# A nanobody against a tetratricopeptide repeat protein

The surface our nanobody covered was a row of helices and an adjoining loop on a tetratricopeptide repeat-containing protein from Gammaproteobacteria. Every structure and binding verdict you will meet here was computed, not measured.

The target, possibly one domain of the protein: MATSKRVLGTEHPNTLANLNNLAGLYQAQGRYGEAEPLYQSILASRERVLGAEHPDTLLSLNNLAGLYYTQDRYSEAEPLFQRALAVSKRVLGDEHPYTIASLSGLAELYRKQEL

The starting nanobody: QVQLVESGGGLVQAGGSLRLSCAASGLTSGFYLVGWFRQAPGKEREFVAAINRRGGTYYADSVKGRFTISRDNSKNTQYLQMNSLKPEDTAVYYCAAINLFGLSSDSNGLYWGQGTQVTVSS

The predicted pose of the binder on its target:
């Protein structure tokens, strides 16, 4: 089993933050095909290194869900928003900004499906 | 270099109204939830209201029906209209912005104003 102590290269916090910045830039430019693998890689690394309930992991969940949402990929976005919401509520509380962000994303997703 | 500046706080009698404003600068394109949190003395900061860029609104149960959040995109300003104020609404009110999707490159994604005092006397 891989240990959580090995944090090098692409899994260093600064590297993951830089990759998240790049993914956000691609997303802002409408380059979704380039943003998606970056967000997926960041989420996977944070889950392994920091754990599923770490705030940075929850942020990555919201970012990937949001990318799917902006592409009308609701079936892919929904479980990520639901997971982020459930964990954020339990770990960070109902009124934490990340909890509110996940709730907002999920509510917007359901609103779009009704239309 | 996101800046959020609150105004409109003050002293008001129970049953009165106040309108808070939050002027934002430095917000880039993207999905921001903007809103208000409040903190009464000795209590944790609690959610009050929020509005997303598409106009969807969210309210804490304690303020629903009494408070209305809105935004004026031409002025990069959001407003909290507070009606039927009660002494338990007394708090420092903080404007907040949170980057929801893909723009939180600095992991902080959370931006706070300096706060504005609202005091509701009985």

Numbering runs sequentially along each chain, without an antibody scheme. A script made each variant from the incumbent, the best design so far. Replacements were always in the binder, and I will flag target residues as such.

## R to W at position 53, L to N at position 100

R53, in CDR2, had no steady partner, while L100, in CDR3, rested on target A101. Predicted affinity increased, giving us a new incumbent. W53 lay against target Y69 and E108, and N100 only grazed target N63. The broad indole plausibly added packing, though the replacements came together.

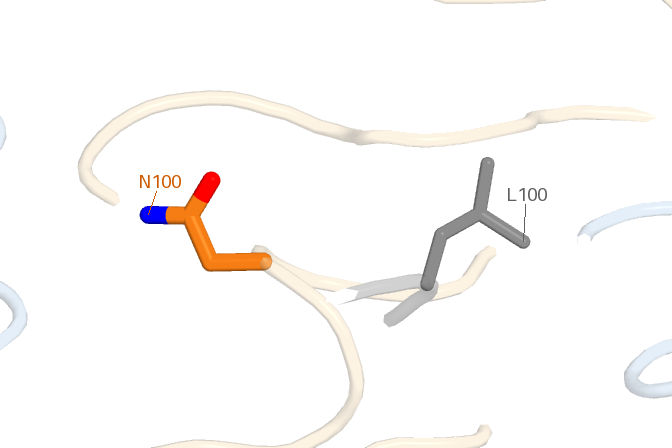
L to N at position 100, with the old side chain gray, the new orange and no target residue (blue elsewhere) near enough to draw. Only one of the repeated predictions is pictured each time, with dashes for its possible hydrogen bonds; a bond that most other predictions lack is treated as absent in the text.

## R to I at position 54, L to R at position 110

R54 leaned on target E108, near the like-charged target K112. In CDR3, L110 covered target P97 and Y98. The variant scored far below the incumbent, with no reliable placement. Putting charge against two rings may have hurt, as may removing it beside a glutamate.

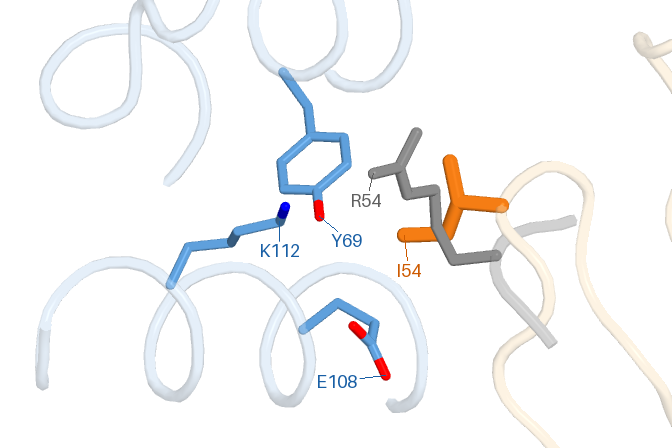
R to I at position 54, with target Y69, E108 and K112.

## Y to D at position 32, F to R at position 101

Y32, in CDR1, touched target A101, and F101 touched target N62. The pair was predicted to be severely damaging, and the binding mode became uncertain. Two contacting rings had given way to charges, which cost more to bury.

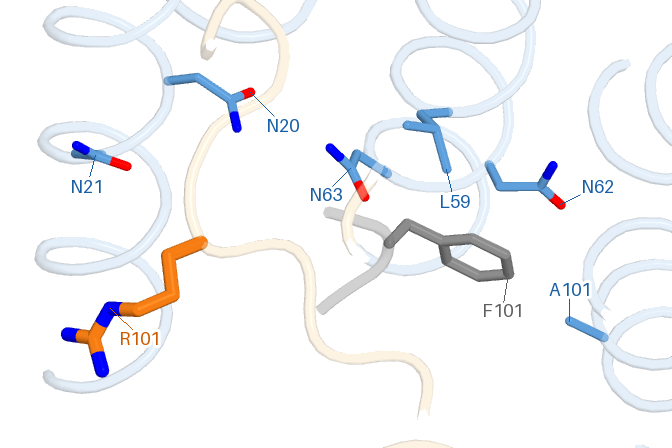
F to R at position 101, overlaid near target N62 and N63.

## W to I at position 53, N to A at position 108

W53 met target Y69 and E108, while N108, in CDR3, hydrogen-bonded through its backbone to target Y98. Predicted affinity decreased. A108 kept that bond and added packing, but I53 found no lasting partner, and binder N52 stopped packing against target E108. I would suspect the missing indole.

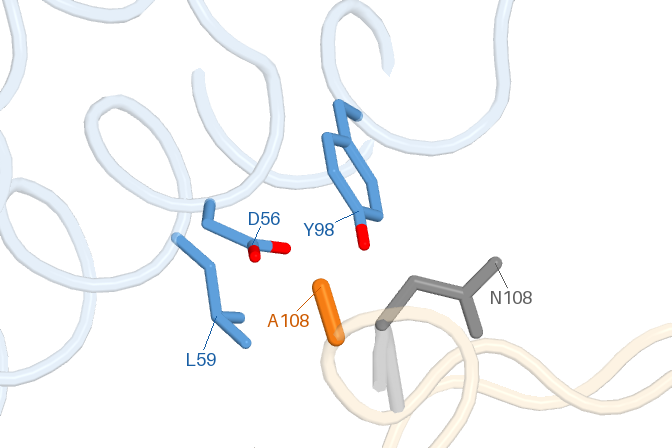
N to A at position 108, with target L59 and Y98.

## A to I at position 50, F to T at 101, S to R at 107, N to W at 108

A50 brushed target I100, F101 met target N62, S107 had no steady partner, and N108 bonded to target Y98. This set was computed to be highly unfavorable and gave no trustworthy complex. Three side chains grew and a ring vanished, so we cannot single out a cause.

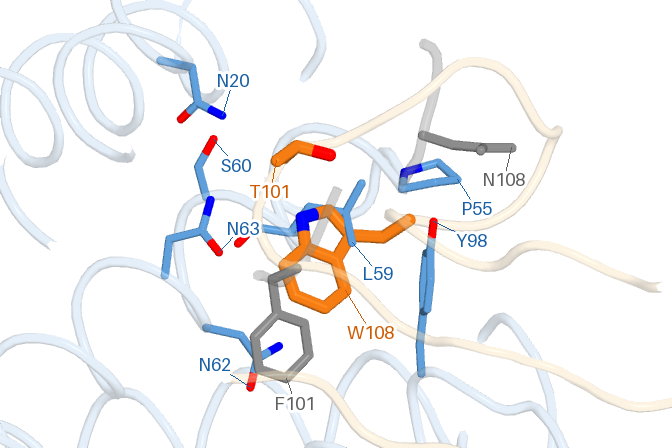
N to W at position 108 and F to T at 101, overlaid near target N62 and Y98.

## A to L at position 50, S to N at position 107

Again, A50 only skimmed target I100, and S107 was free. Predicted affinity fell steeply, leaving the placement unresolved. Position 50 may have had little room to spare.

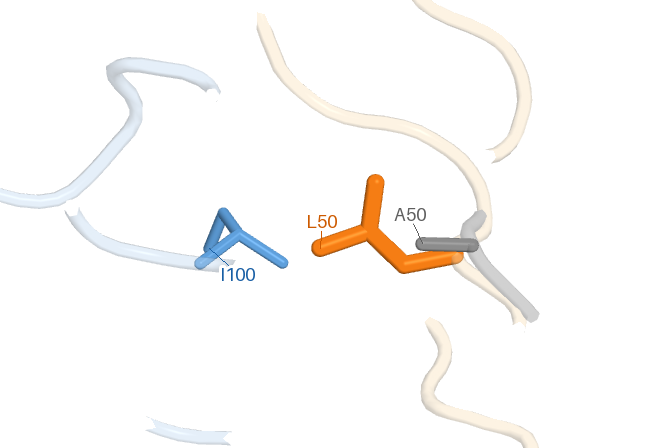
A to L at position 50, overlaid beside target I100.

## L to I at position 33, N to H at 52, Y to H at 58, F to W at 101

L33 covered target I100 and A101, N52 hydrogen-bonded to target E108, Y58 lay on target S104 and A107, and F101 met target N62. The variant scored below the incumbent, and the binder shifted. W101 reached target G24, Q27 and Y39, with backbone bonds to target N20 and N63. But I33 lost contact, H52 packed without the hydrogen bond, H58 moved to target L103, and W53 left target E108. Those losses apparently outweighed the gains.

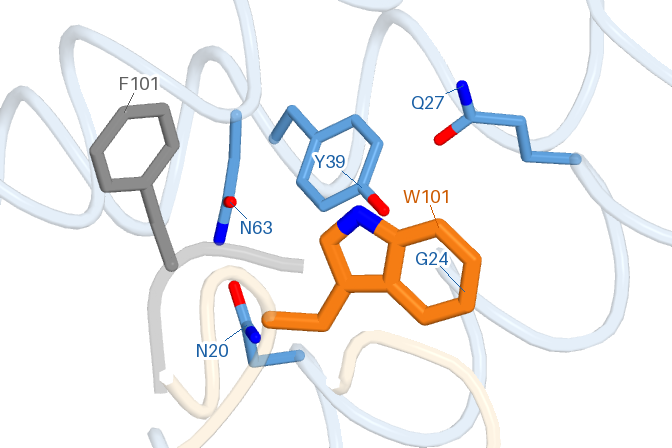
F to W at position 101, with target N20, G24, Q27, Y39 and N63.

## I to T at position 98, F to R at position 101

I98, in CDR3, sat against target P97 and Y98, and F101 against target N62. The outcome was computed to be strongly unfavorable, without a dependable structure. Both replacements gave up hydrophobic surface that probably helped seat the loop.

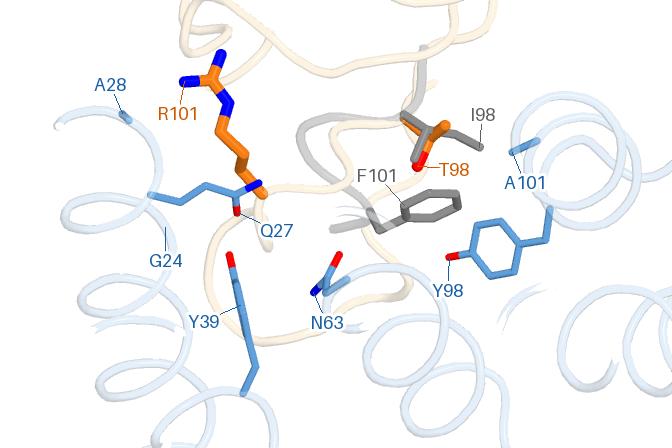
F to R at position 101 and I to T at 98, overlaid near target N63 and Y98.

## Y to D at position 32, S to P at position 105

Y32 rested on target A101, and S105, in CDR3, grazed target N21. The pair was predicted to be tolerated, scoring about level, and the incumbent stayed. D32 made no steady contact, and P105 still grazed target N21. So the tyrosine looked dispensable here, pointing toward R101 in the earlier pairing with D32.

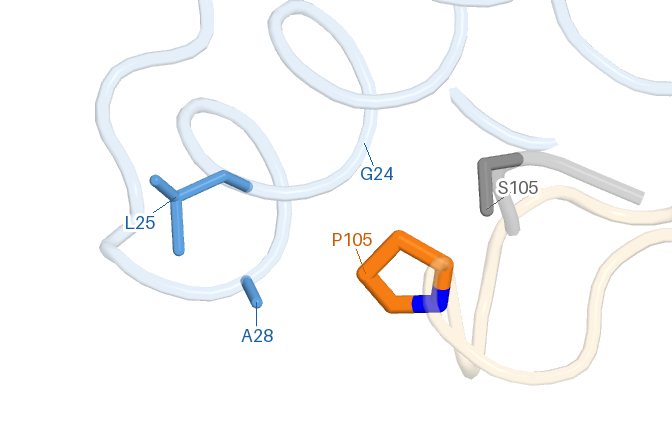
S to P at position 105, with target G24, L25 and A28.

## Y to V at position 32, L to Y at position 33

Both old residues touched target A101, and L33 also met target I100. Predicted affinity dropped sharply, and no convincing complex emerged. Since position 32 had accepted aspartate, crowding by Y33 seemed the likelier explanation.

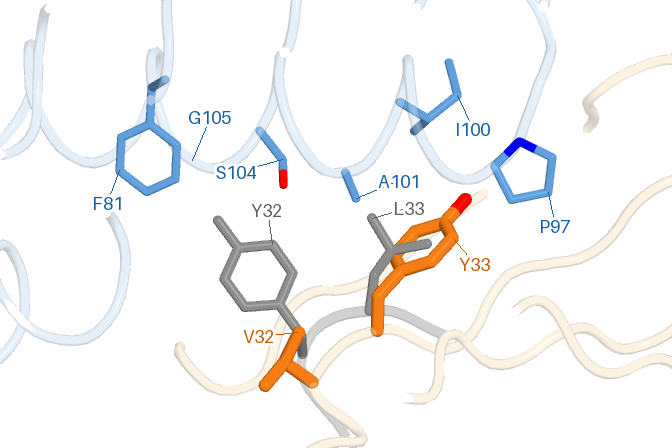
L to Y at position 33 and Y to V at 32, overlaid near target I100 and A101.

## A to P at position 50, L to I at position 110

A50 lay at the edge of target I100, and L110 on target P97 and Y98. This variant scored far below the incumbent, its orientation in doubt. Proline could have distorted the strand, or isoleucine's earlier branch could have spoiled the fit.

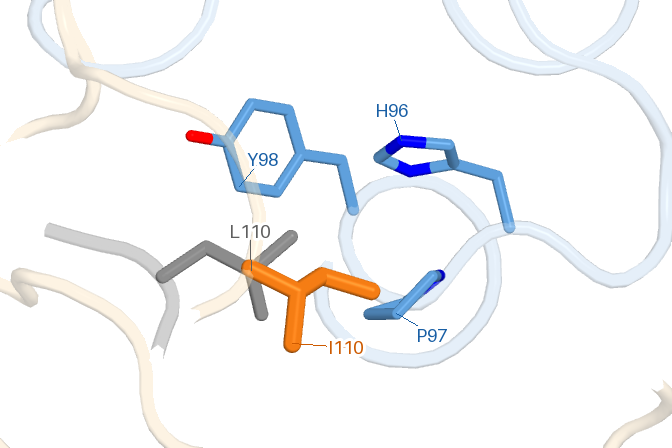
L to I at position 110, overlaid near target P97 and Y98.

## F to R at position 101, G to D at position 102

F101 touched target N62, while G102 had no steady partner. The change was predicted to be very damaging, with no credible docking. Arginine at 101 had now accompanied three steep declines, suggesting a poor fit, though it never came alone.

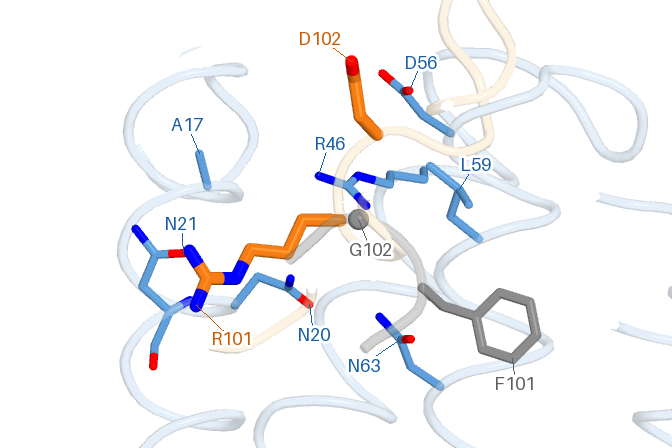
F to R at position 101 and G to D at 102, overlaid near target N20, N21 and N63.

## Y to F at position 58, L to G at position 103

Y58 lay across target S104 and A107, and L103, in CDR3, brushed target Y39. The pair was predicted to be advantageous and became the incumbent. F58 kept both contacts without a hydroxyl. The G103 backbone bonded to target N21, while F101 gained a backbone bond to target N20 and contact with target G24. Glycine may have let the loop settle closer.

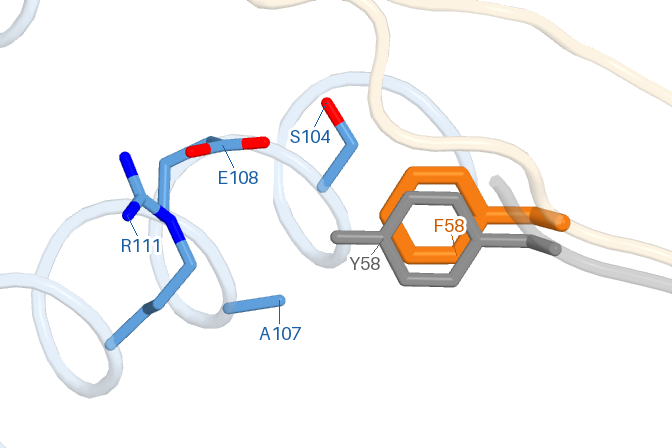
Y to F at position 58, with target S104 and A107.

## Y to D at position 32, W to R at position 53

Y32 now packed against target A101 and hydrogen-bonded to its backbone, while W53 covered target Y69, G105 and E108. Predicted affinity decreased greatly, and the placement became unreliable. Losing the indole again was a plausible cause, although Y32 may also have mattered more by now.

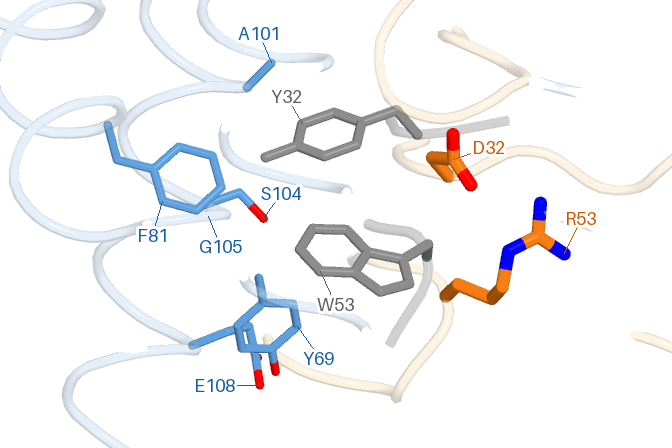
Y to D at position 32 and W to R at 53, with target Y69, A101 and E108.

## G to L at position 56, N to R at 99, S to G at 104, S to D at 105

G56 skimmed target E108, N99 had no steady partner, S104 brushed target A17 and N21, and S105 brushed target N14. The set was computed to be favorable and was carried forward. In a shifted pose, L56 met target A107, the G104 and D105 backbones bonded to target N21, and R99 stayed free. F31 gained target T70, L33 target S104 and F58 target L103, while Y32 left target A101 and W53 left target G105. The benefit probably reflected this broad reseating.

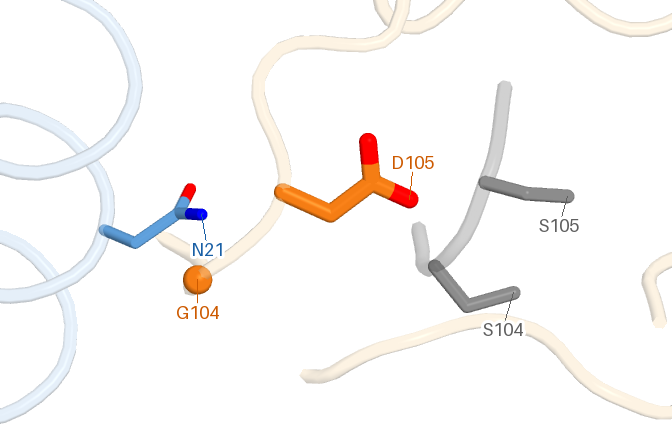
S to G at position 104 and S to D at 105, with target N21.

## F to W at position 58, F to L at position 101

F58 spanned target L103, S104 and A107, and F101 now lay on target G66, Y69 and F81. The variant scored below the incumbent. L101 kept those partners and added a backbone bond to target Q27. W58, however, met target I100 and S104, while L33 lost target S104 and framework F47 lost its backbone bond to target E95. The larger ring may have displaced its neighbours.

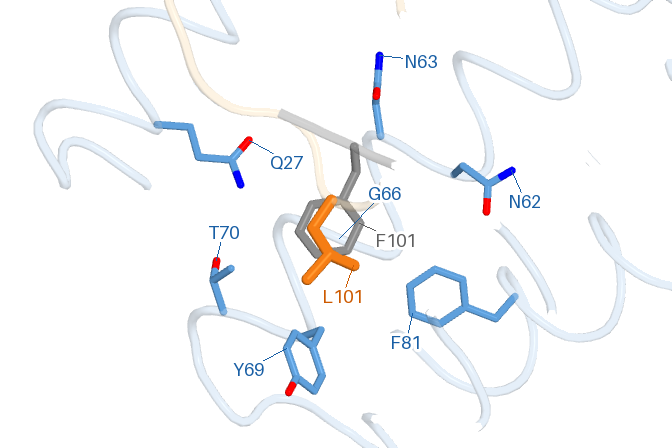
F to L at position 101, with target G66, Y69 and F81.

## What the predictions favored

The best design carried W53, L56, F58, R99, N100, G103, G104 and D105. It scored far above the start, with a confidently modelled interface.

Its sequence: QVQLVESGGGLVQAGGSLRLSCAASGLTSGFYLVGWFRQAPGKEREFVAAINWRGLTFYADSVKGRFTISRDNSKNTQYLQMNSLKPEDTAVYYCAAIRNFGGGDDSNGLYWGQGTQVTVSS

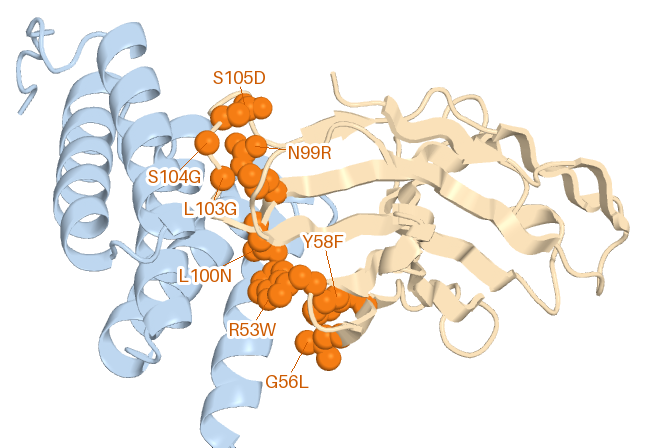
The final complex, target pale blue and binder pale orange, with changed side chains as orange spheres.

What should you take away? The predictions favored hydrophobic cover for target P97 and Y98, supplied by I98 and L110, with framework F37 and W112 also on the proline. L33 and F47 covered target I100, and F58 and L56 shared target A107. Aromatic W53 and F101 flanked target Y69.

Polar partners suited the rest. N52 and R54 engaged target E108 through a hydrogen bond and a salt bridge, and N100 bonded to target A101 and S104. A glycine-rich CDR3 offered its backbone to target N21 and N63.

With the caution that replacements always came in groups, the predictions favored keeping alanine at 50 and leucine at 33 and 110, and avoiding arginine at 101, a larger ring at 58 or the loss of tryptophan at 53.